# Fitting a minibinder to an RNA 2',3'-cyclic phosphodiesterase

A phenylalanine sits on a strand of this RNA 2',3'-cyclic phosphodiesterase from Mycoplasmatota, offering an aromatic ring in a site rich in arginines. Facing it is a 72-residue, three-helix minibinder. Every structure and outcome here is predicted, and none is measured.

Target: MRLFIGVELAEDVKSILENYQNTLKQESYRGNYSRKENLHLTLFFIGETSADDLSLWEGIISDVAKRTSTFALELAGVNSFVRNRRHIVYVEVKKHKELLNLWDTLIKEINKRGINSQVGEYTSHITLAREAEFNKSFDEIKKGFVNLKLTSPVQDIILFESTRINGVLTYLPLKKEKLKLGE

Starting binder: MSEAASELEDLLDEMMDASPGDPFDMRNVIKQGFRELRRIERENPSPEVKEAAKELFAYLRELMQEIEEEEQ

Predicted starting complex, target first:
């Protein structure tokens, strides 16, 4: 089973991001756009995991949740990474101390279990599309997304399974652990 | 594209969701991708899965080369 750890977005935020995707599609002639239901923020990629290790990862996110208070993500504009005219288009997420603390706590709990997480600096983002190609420069396209501000509450840390159900890529929340209520 | 090739592409996309665009993070993602593709090859995959794996190996090699050239 293929796993990752992340946070979900509020439903109204996902609807707004779907509208961003529709705007981007008007300017693109190809691309793989994430389903609205799949829009999320990834904290840590786990990969292929045996069912025997599932309780290990559930324990990790449980301990993280006990040490982390709720906060809000601040979403900003749209940007992309481009290679050979193909874009990964994403929403920028502000690197607030609360988000960085959540990530740092997660890495520490992983390391306590003897799992060597050789990760670099955390770069937070929400992917909208992959392999996207556009009819005009992306610098022009992204001007339509400047000065956009959205917030989405972070109330849980989630262990996701990535799987295809009837050919449809689906991110199943296997376990949600509630963060502490803020002080 | 086969279901097996779709699974390999989903894997790489999900790895990239963790850290896109940072050359250091992309290198780690690419290394993990190579490990998963080598694991699949050791399991004696079908000819269709083998061909999909060859295409993804070539893609990952191109990405790694681009990253190494940017760091020069």
């Amino acid at each position: 089973m293929r796993l990752f750890i992340g946070v979900e977005l509020a439903e109204d935020v996902k609807s707004i991001l779907e509208n961003y995707q529709n705007t981007l599609k008007q300017e693109s002639y190809r691309g793989n756009y994430s389903r609205k239901e799949n829009l999320h923020l990834t904290l840590f990629f786990i990969g292929e995991t045996s069912a025997d290790d599932l309780s290990l990862w559930e324990g990790i996110i449980s301990d993280v949740a006990k040490r982390t208070s709720t906060f809000a993500l601040e979403l900003a504009g749209v940007n992309s990474f481009v290679r050979n005219r193909r874009h990964i288009v994403y929403v920028e997420v502000k690197k607030h101390k609360e988000l960085l603390n959540l990530w740092d706590t997660l890495i520490k709990e992983i390391n306590k279990r003897g799992i060597n997480s050789q990760v670099g600096e955390y770069t937070s983002h929400i992917t909208l599309a992959r392999e996207a190609e556009f009819n005009k420069s992306f610098d022009e396209i992204k001007k339509g997304f400047v000065n956009l501000k959205l917030t989405s509450p972070v109330q849980d840390i989630i262990l996701f399974e990535s799987t295809r159900i009837n050919g449809v890529l689906t991110y199943l929340p296997l376990k949600k652990e509630k963060l502490k209520l803020g002080e | 594209m086969s279901e097996a090739a779709s699974e390999l592409e989903d894997l790489l996309d999900e790895m990239m969701d963790a850290s896109p665009g940072d050359p250091f993070d992309m290198r780690n993602v690419i290394k993990q991708g190579f490990r998963e593709l080598r694991r699949i090859e050791r399991e004696n995959p079908s000819p269709e899965v083998k061909e999909a794996a060859k295409e993804l190996f070539a893609y990952l090699r191109e990405l790694m080369q681009e990253i190494e050239e940017e760091e020069q």

That phenylalanine is target F45, and binder helix 1 lies across it. Each round makes one or two replacements in the incumbent, the best binder so far.

## Round 1

Q: What comes of D17N/G21Y, in helix 1 and the following loop?

A: The modelled interaction gets weaker, and the starting design stays. Binder D17 forms a salt bridge with target R130 and a hydrogen bond with T127, while binder G21 has no regular partner. The variant cannot be placed reliably. Losing the charge is a plausible cause, but so is putting a bulky tyrosine in the loop.

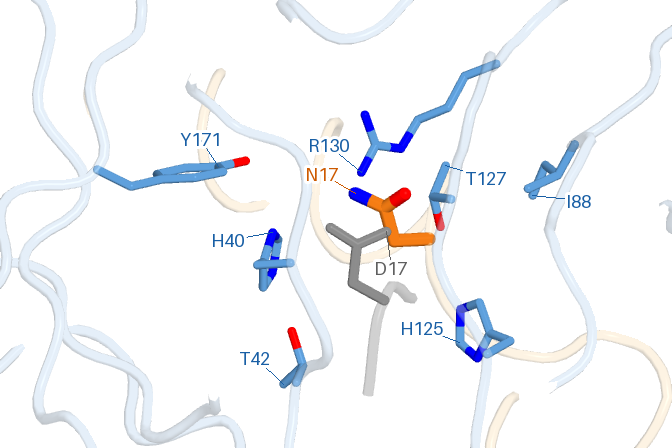
D17N is laid onto the earlier pose near target T127 and R130, with the old side chain gray, the new orange and target residues blue. The close-ups each come from a single predicted structure, whose polar contacts are dashed; the text follows the consensus of the predictions, so the two can differ.

## Round 2

Q: Does N28Q, in helix 2, make a difference?

A: The modelled interaction is essentially unchanged, so the incumbent stays. Neither amide holds a lasting contact with the target. Binder L63 comes to rest against target R83, without evident benefit.

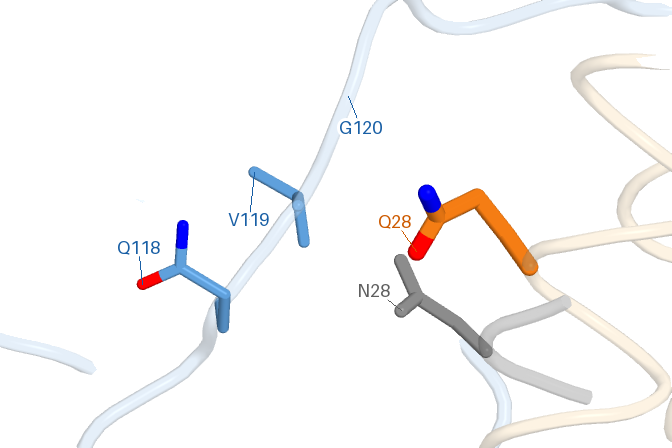
N28Q is shown with target Q118, V119 and G120.

## Round 3

Q: How does helix 3 take L63E/E66Q?

A: The pair is computed to be about neutral and is not kept. Binder E63 makes a salt bridge to target R83 where leucine had no steady partner. Binder Q66 hydrogen-bonds to the same arginine, which E66 only grazed. Exposed polar contacts may barely repay the cost of displacing water.

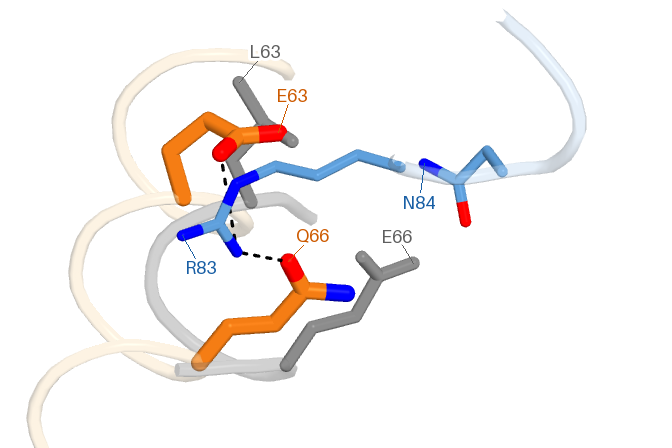
L63E/E66Q appears beside target R83 and N84.

## Round 4

Q: What should we expect from E7D/E70M, in helices 1 and 3?

A: The modelled interaction gets stronger, and both replacements enter the incumbent. The shorter binder D7 keeps the salt bridge to target R2, while M70 gives up the bridge E70 made to target R83. Aspartate may hold its partner with less loss of freedom, but the contacts do not show which replacement is responsible.

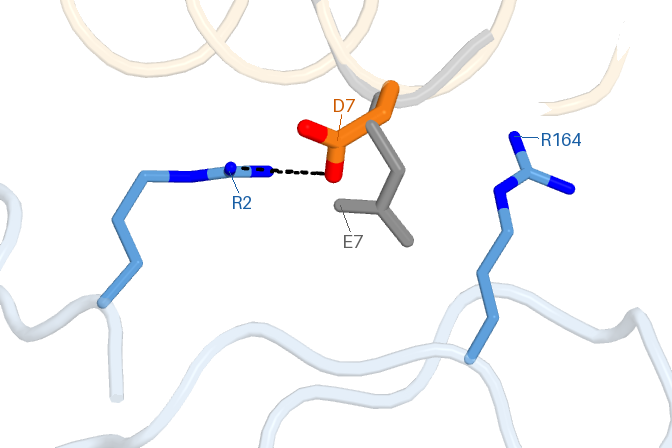
E7D is shown with target R2 and R164.

## Round 5

Q: How does P23A/Q32R, in helix 2, fare?

A: It is expected to hurt and is dropped. Binder Q32 rests against target F45, whereas arginine only skims the ring. Position 23 has no steady contact either way, and binder Y59 gains a hydrogen bond to target E131. Either looser packing or the loss of proline's rigidity could be the cost.

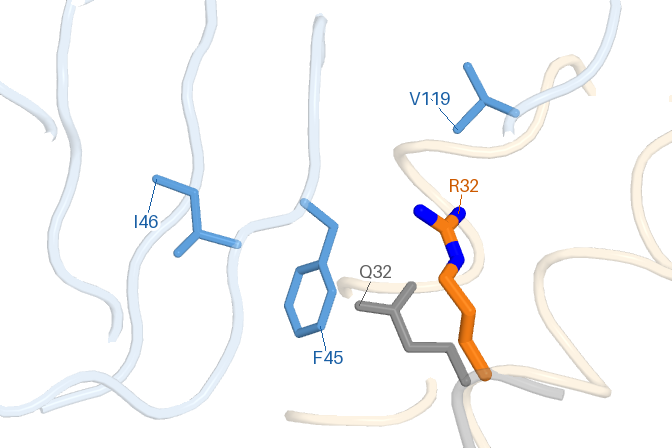
Q32R appears with target F45, I46 and V119.

## Round 6

Q: What happens when the loop receives P20R/G21S?

A: The change is computed to be unfavorable, and the incumbent stands. Binder P20 only brushed target T123, while R20 lies against target Y122 and T123. Binder S21 reaches target F81 where glycine had no regular contact. These gains do not explain the result; perhaps proline and glycine better suit the loop's shape.

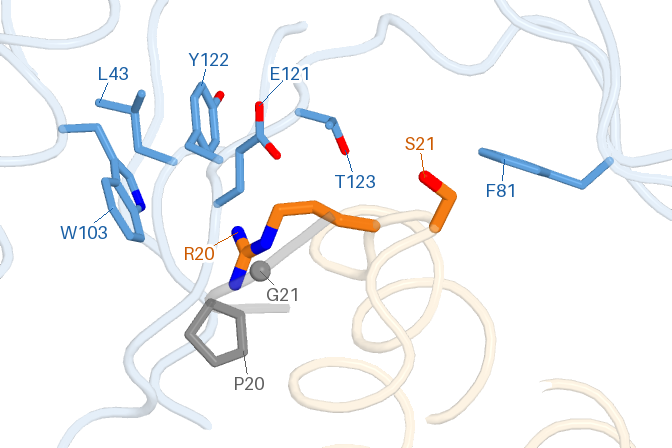
P20R/G21S is shown near target F81, Y122 and T123, with the old binder laid onto the new pose.

## Round 7

Q: Where does D10P/Y59W, in helices 1 and 3, lead?

A: The modelled interaction gets much weaker, and the pair is discarded. Binder D10 forms a salt bridge with target R164 and leans on L169, while binder Y59 has no steady partner. The variant has no dependable pose. Proline removes both the charge and a helical backbone hydrogen bond, making it the likelier culprit, though tryptophan may contribute.

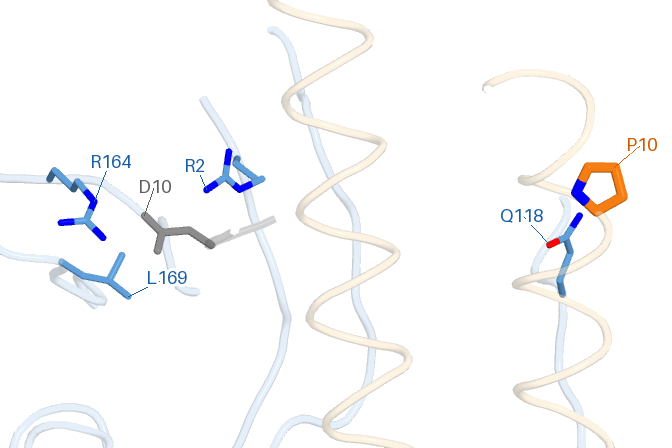
D10P is laid onto the earlier pose near target R164 and L169.

## Round 8

Q: What does D7N/R35E do in helices 1 and 2?

A: It is expected to hurt, so neither replacement stays. Neutral binder N7 only grazes target R2, losing aspartate's salt bridge. Position 35 remains without a steady partner, but binder E36 now sits near the like-charged target E48. Binder D13 also loses a backbone hydrogen bond with target R130, and binder E14 its packing against target Y171. Poorer charge matching is a reasonable reading.

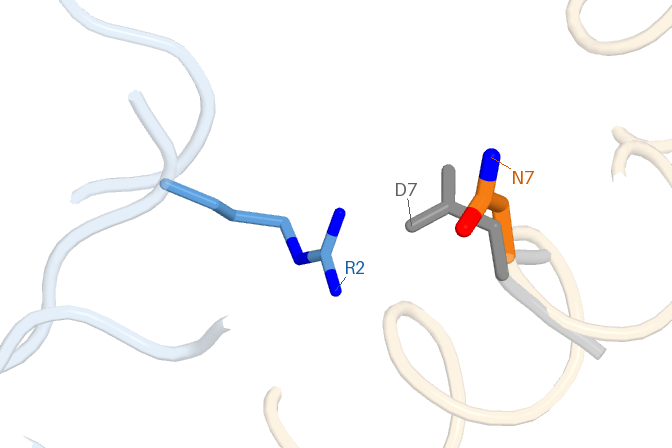
D7N is shown beside target R2.

## Round 9

Q: What is the verdict on D17V/Q32M, in helices 1 and 2?

A: It is computed to be strongly unfavorable and is set aside. No trustworthy pose emerges. Valine cannot reproduce binder D17's polar bonds to target T127 and R130, and it suits helices poorly. Methionine could in principle pack against target F45 as binder Q32 does, so suspicion falls mainly on valine.

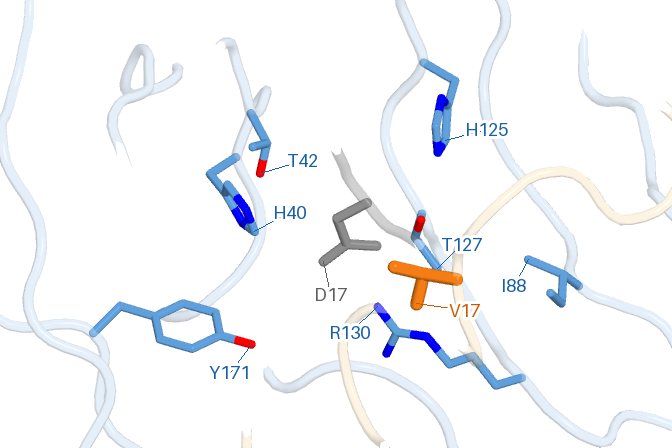
D17V is laid onto the earlier pose among target H40, T127 and R130.

## Round 10

Q: How does helix 2 respond to F24M/M26E?

A: The modelled interaction gets weaker, leaving the incumbent in place. Neither original residue contacts the target consistently, nor does binder M24, although E26 adds a salt bridge to target R83. The contacts leave the loss unexplained; the binder's own hydrophobic packing may be disturbed.

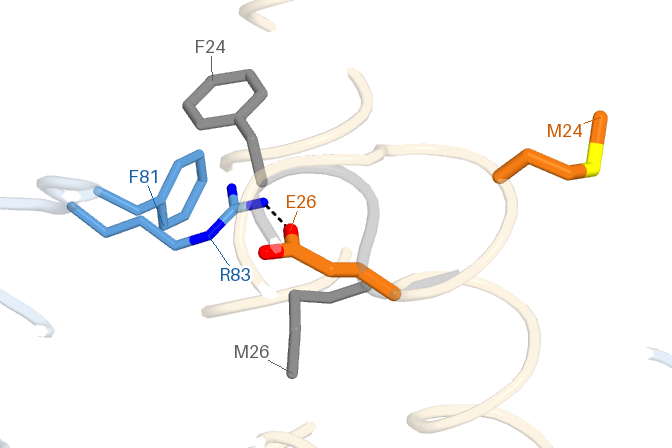
F24M/M26E appears near target F81 and R83, with the old binder laid onto the new pose.

## Round 11

Q: What does P23A do alone?

A: It is computed to be unfavorable, and proline stays. Neither side chain engages the target steadily, yet binder D13 loses its backbone hydrogen bond with target R130. Proline may set the geometry where helix 2 begins. This replacement could therefore account for at least part of round 5's loss.

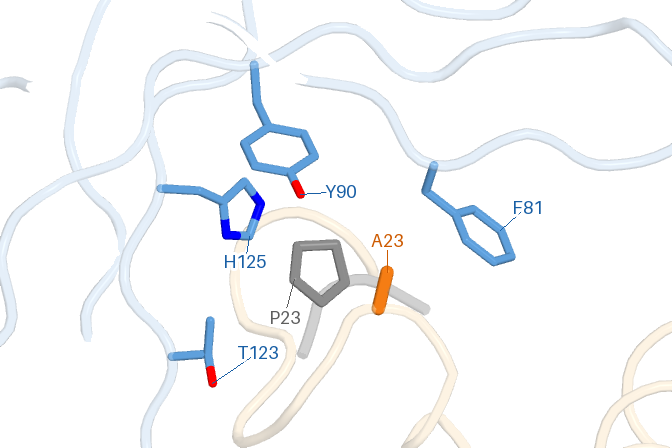
P23A is shown with target F81, Y90, T123 and H125.

## Round 12

Q: What follows from D7E/K31Y, in helices 1 and 2?

A: The pair is expected to hurt and is not adopted. Binder D7 bridges to target R2 and binder K31 has no regular partner, but the variant's placement is too uncertain for comparison. Glutamate made that same bridge in the starting design, which hints that tyrosine contributes to the trouble.

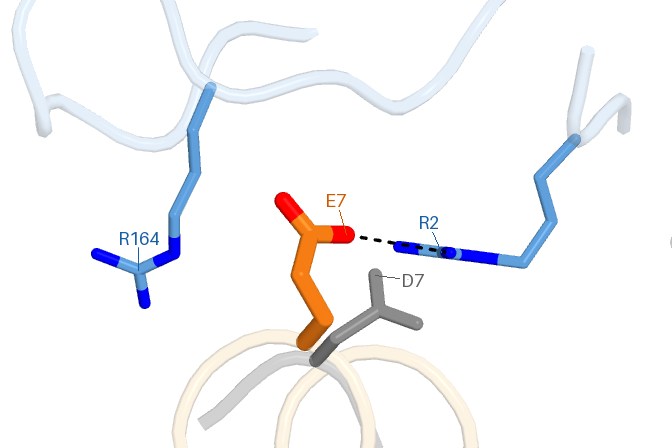
D7E appears with target R2 and R164.

## Round 13

Q: How does D17N/R39Y, in helices 1 and 2, turn out?

A: The modelled interaction gets far weaker, and the incumbent holds. The variant finds no reliable pose. Binder R39 had no steady target contact, whereas D17 had its salt bridge to target R130. Three variants lacking that acid have now lost ground, suggesting the charge matters, although each carried a second replacement.

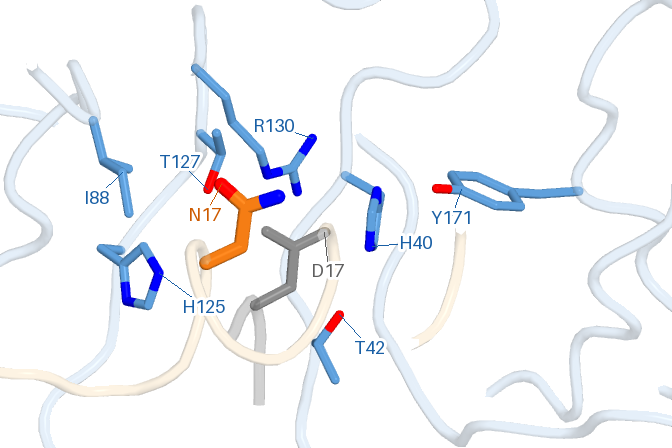
D17N is laid onto the earlier pose near target H125, T127 and R130.

## Round 14

Q: What about N28F, in helix 2?

A: It is expected to help, and F28 joins the incumbent. Like asparagine, it only brushes target Q118. Elsewhere, binder D7 and G21 gain backbone hydrogen bonds with target R2 and T123 respectively, and binder F24 settles against target I88, while binder E14 leaves target Y171. The ring's effect seems indirect, perhaps through how the binder seats itself.

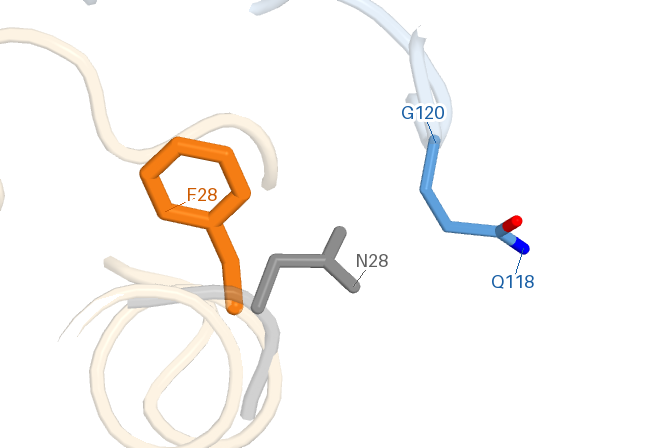
N28F is shown with target Q118 and G120.

## Round 15

Q: What results from D22S/E62W, in the loop and helix 3?

A: The pair is computed to be favorable, and both are carried forward. Binder D22 only skimmed target T123, whereas S22 hydrogen-bonds to the backbone of target E121. Binder W62 trades glutamate's salt bridge with target R83 for packing against it, a common pairing of aromatic ring and arginine.

The pose also shifts. Binder D13 gains a hydrogen bond to target N32, and binder E14 packs against target R2 and S162. Binder G21, P23 and F24 lose contacts with target E121, Y90 and F81 respectively. Neither replacement can be credited alone.

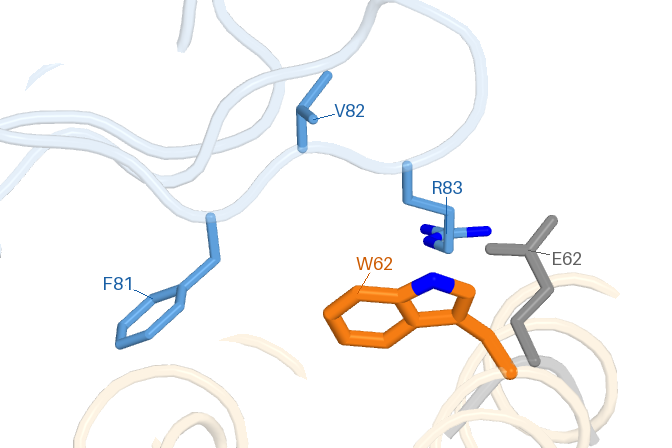
E62W appears near target F81, V82 and R83, with the old binder laid onto the new pose.

## Round 16

Q: What is the effect of E14D/L63M, in helices 1 and 3?

A: The modelled interaction gets weaker, so both are dropped. Binder D14 still packs against target R2 and F45 and hydrogen-bonds to S162, adding a bond to target Y171, but it loses the R2 salt bridge. Position 63 stays unengaged. Binder F28 moves from target F45 to I115, and binder G21 and F24 lose target T123 and W103 respectively. Glutamate's extra reach probably matters here.

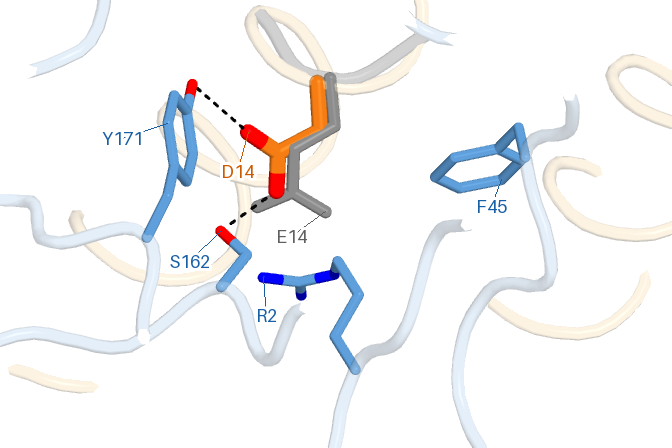
E14D is shown among target R2, F45, S162 and Y171.

## Round 17

Q: How does M15K/I30V, in helices 1 and 2, compare?

A: It is expected to hurt badly and is rejected. Binder M15 lies against target F45, while binder I30 has no lasting target contact. The variant cannot be positioned with confidence. Lysine's charge probably suits the ring poorly, though the smaller valine might also loosen the binder's core.

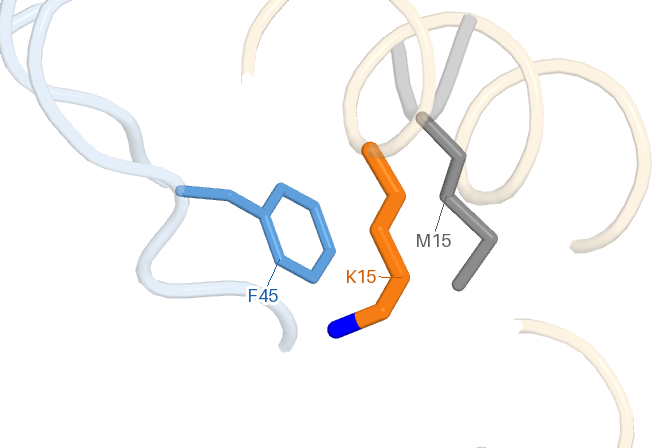
M15K appears beside target F45.

## The resulting design

The best design comes from round 15 and carries E7D/D22S/N28F/E62W/E70M. Its modelled interaction is far stronger than the starting design's, and its interface is predicted with confidence.

Final binder: MSEAASDLEDLLDEMMDASPGSPFDMRFVIKQGFRELRRIERENPSPEVKEAAKELFAYLRWLMQEIEEMEQ

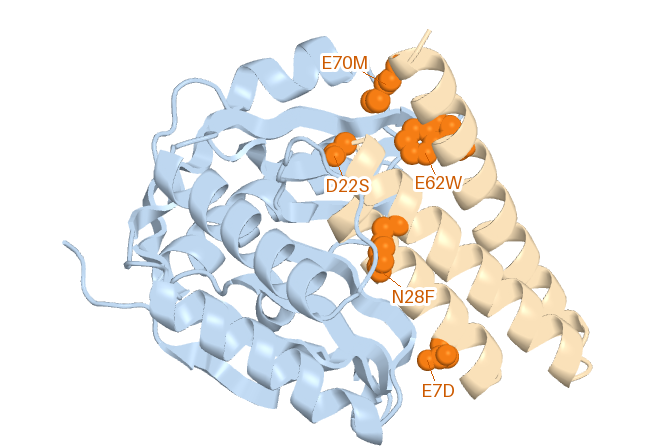
The final complex shows the target in pale blue and the binder in pale orange, with side chains that differ from the start as orange spheres.

## What this target wants

The predictions favor an acidic helix 1 matched to the target's arginines: binder D7 and E14 for target R2, binder D10 for target R164, and binder D13 and D17 for target R130. Length appears to matter too, with the better designs carrying aspartate at 7 and glutamate at 14.

They also favor uncharged packing around target F45, supplied by binder L11, M15, F28, V29 and Q32. In the final pose, binder F24 lies against target F44, W103 and I107, binder M16 against target I88, and binder W62 against target R83. The favored turn between the first two helices keeps P20, G21 and P23, with a small polar serine at 22.

The predictions argue against removing helix 1's interface acids, especially D17, putting proline within that helix, placing a charge at 15, or swapping P23 for alanine. Only the last of these rests on a single replacement. They also give no reason to chase salt bridges to target R83: variants that add one fare no better, and two improvements give one up.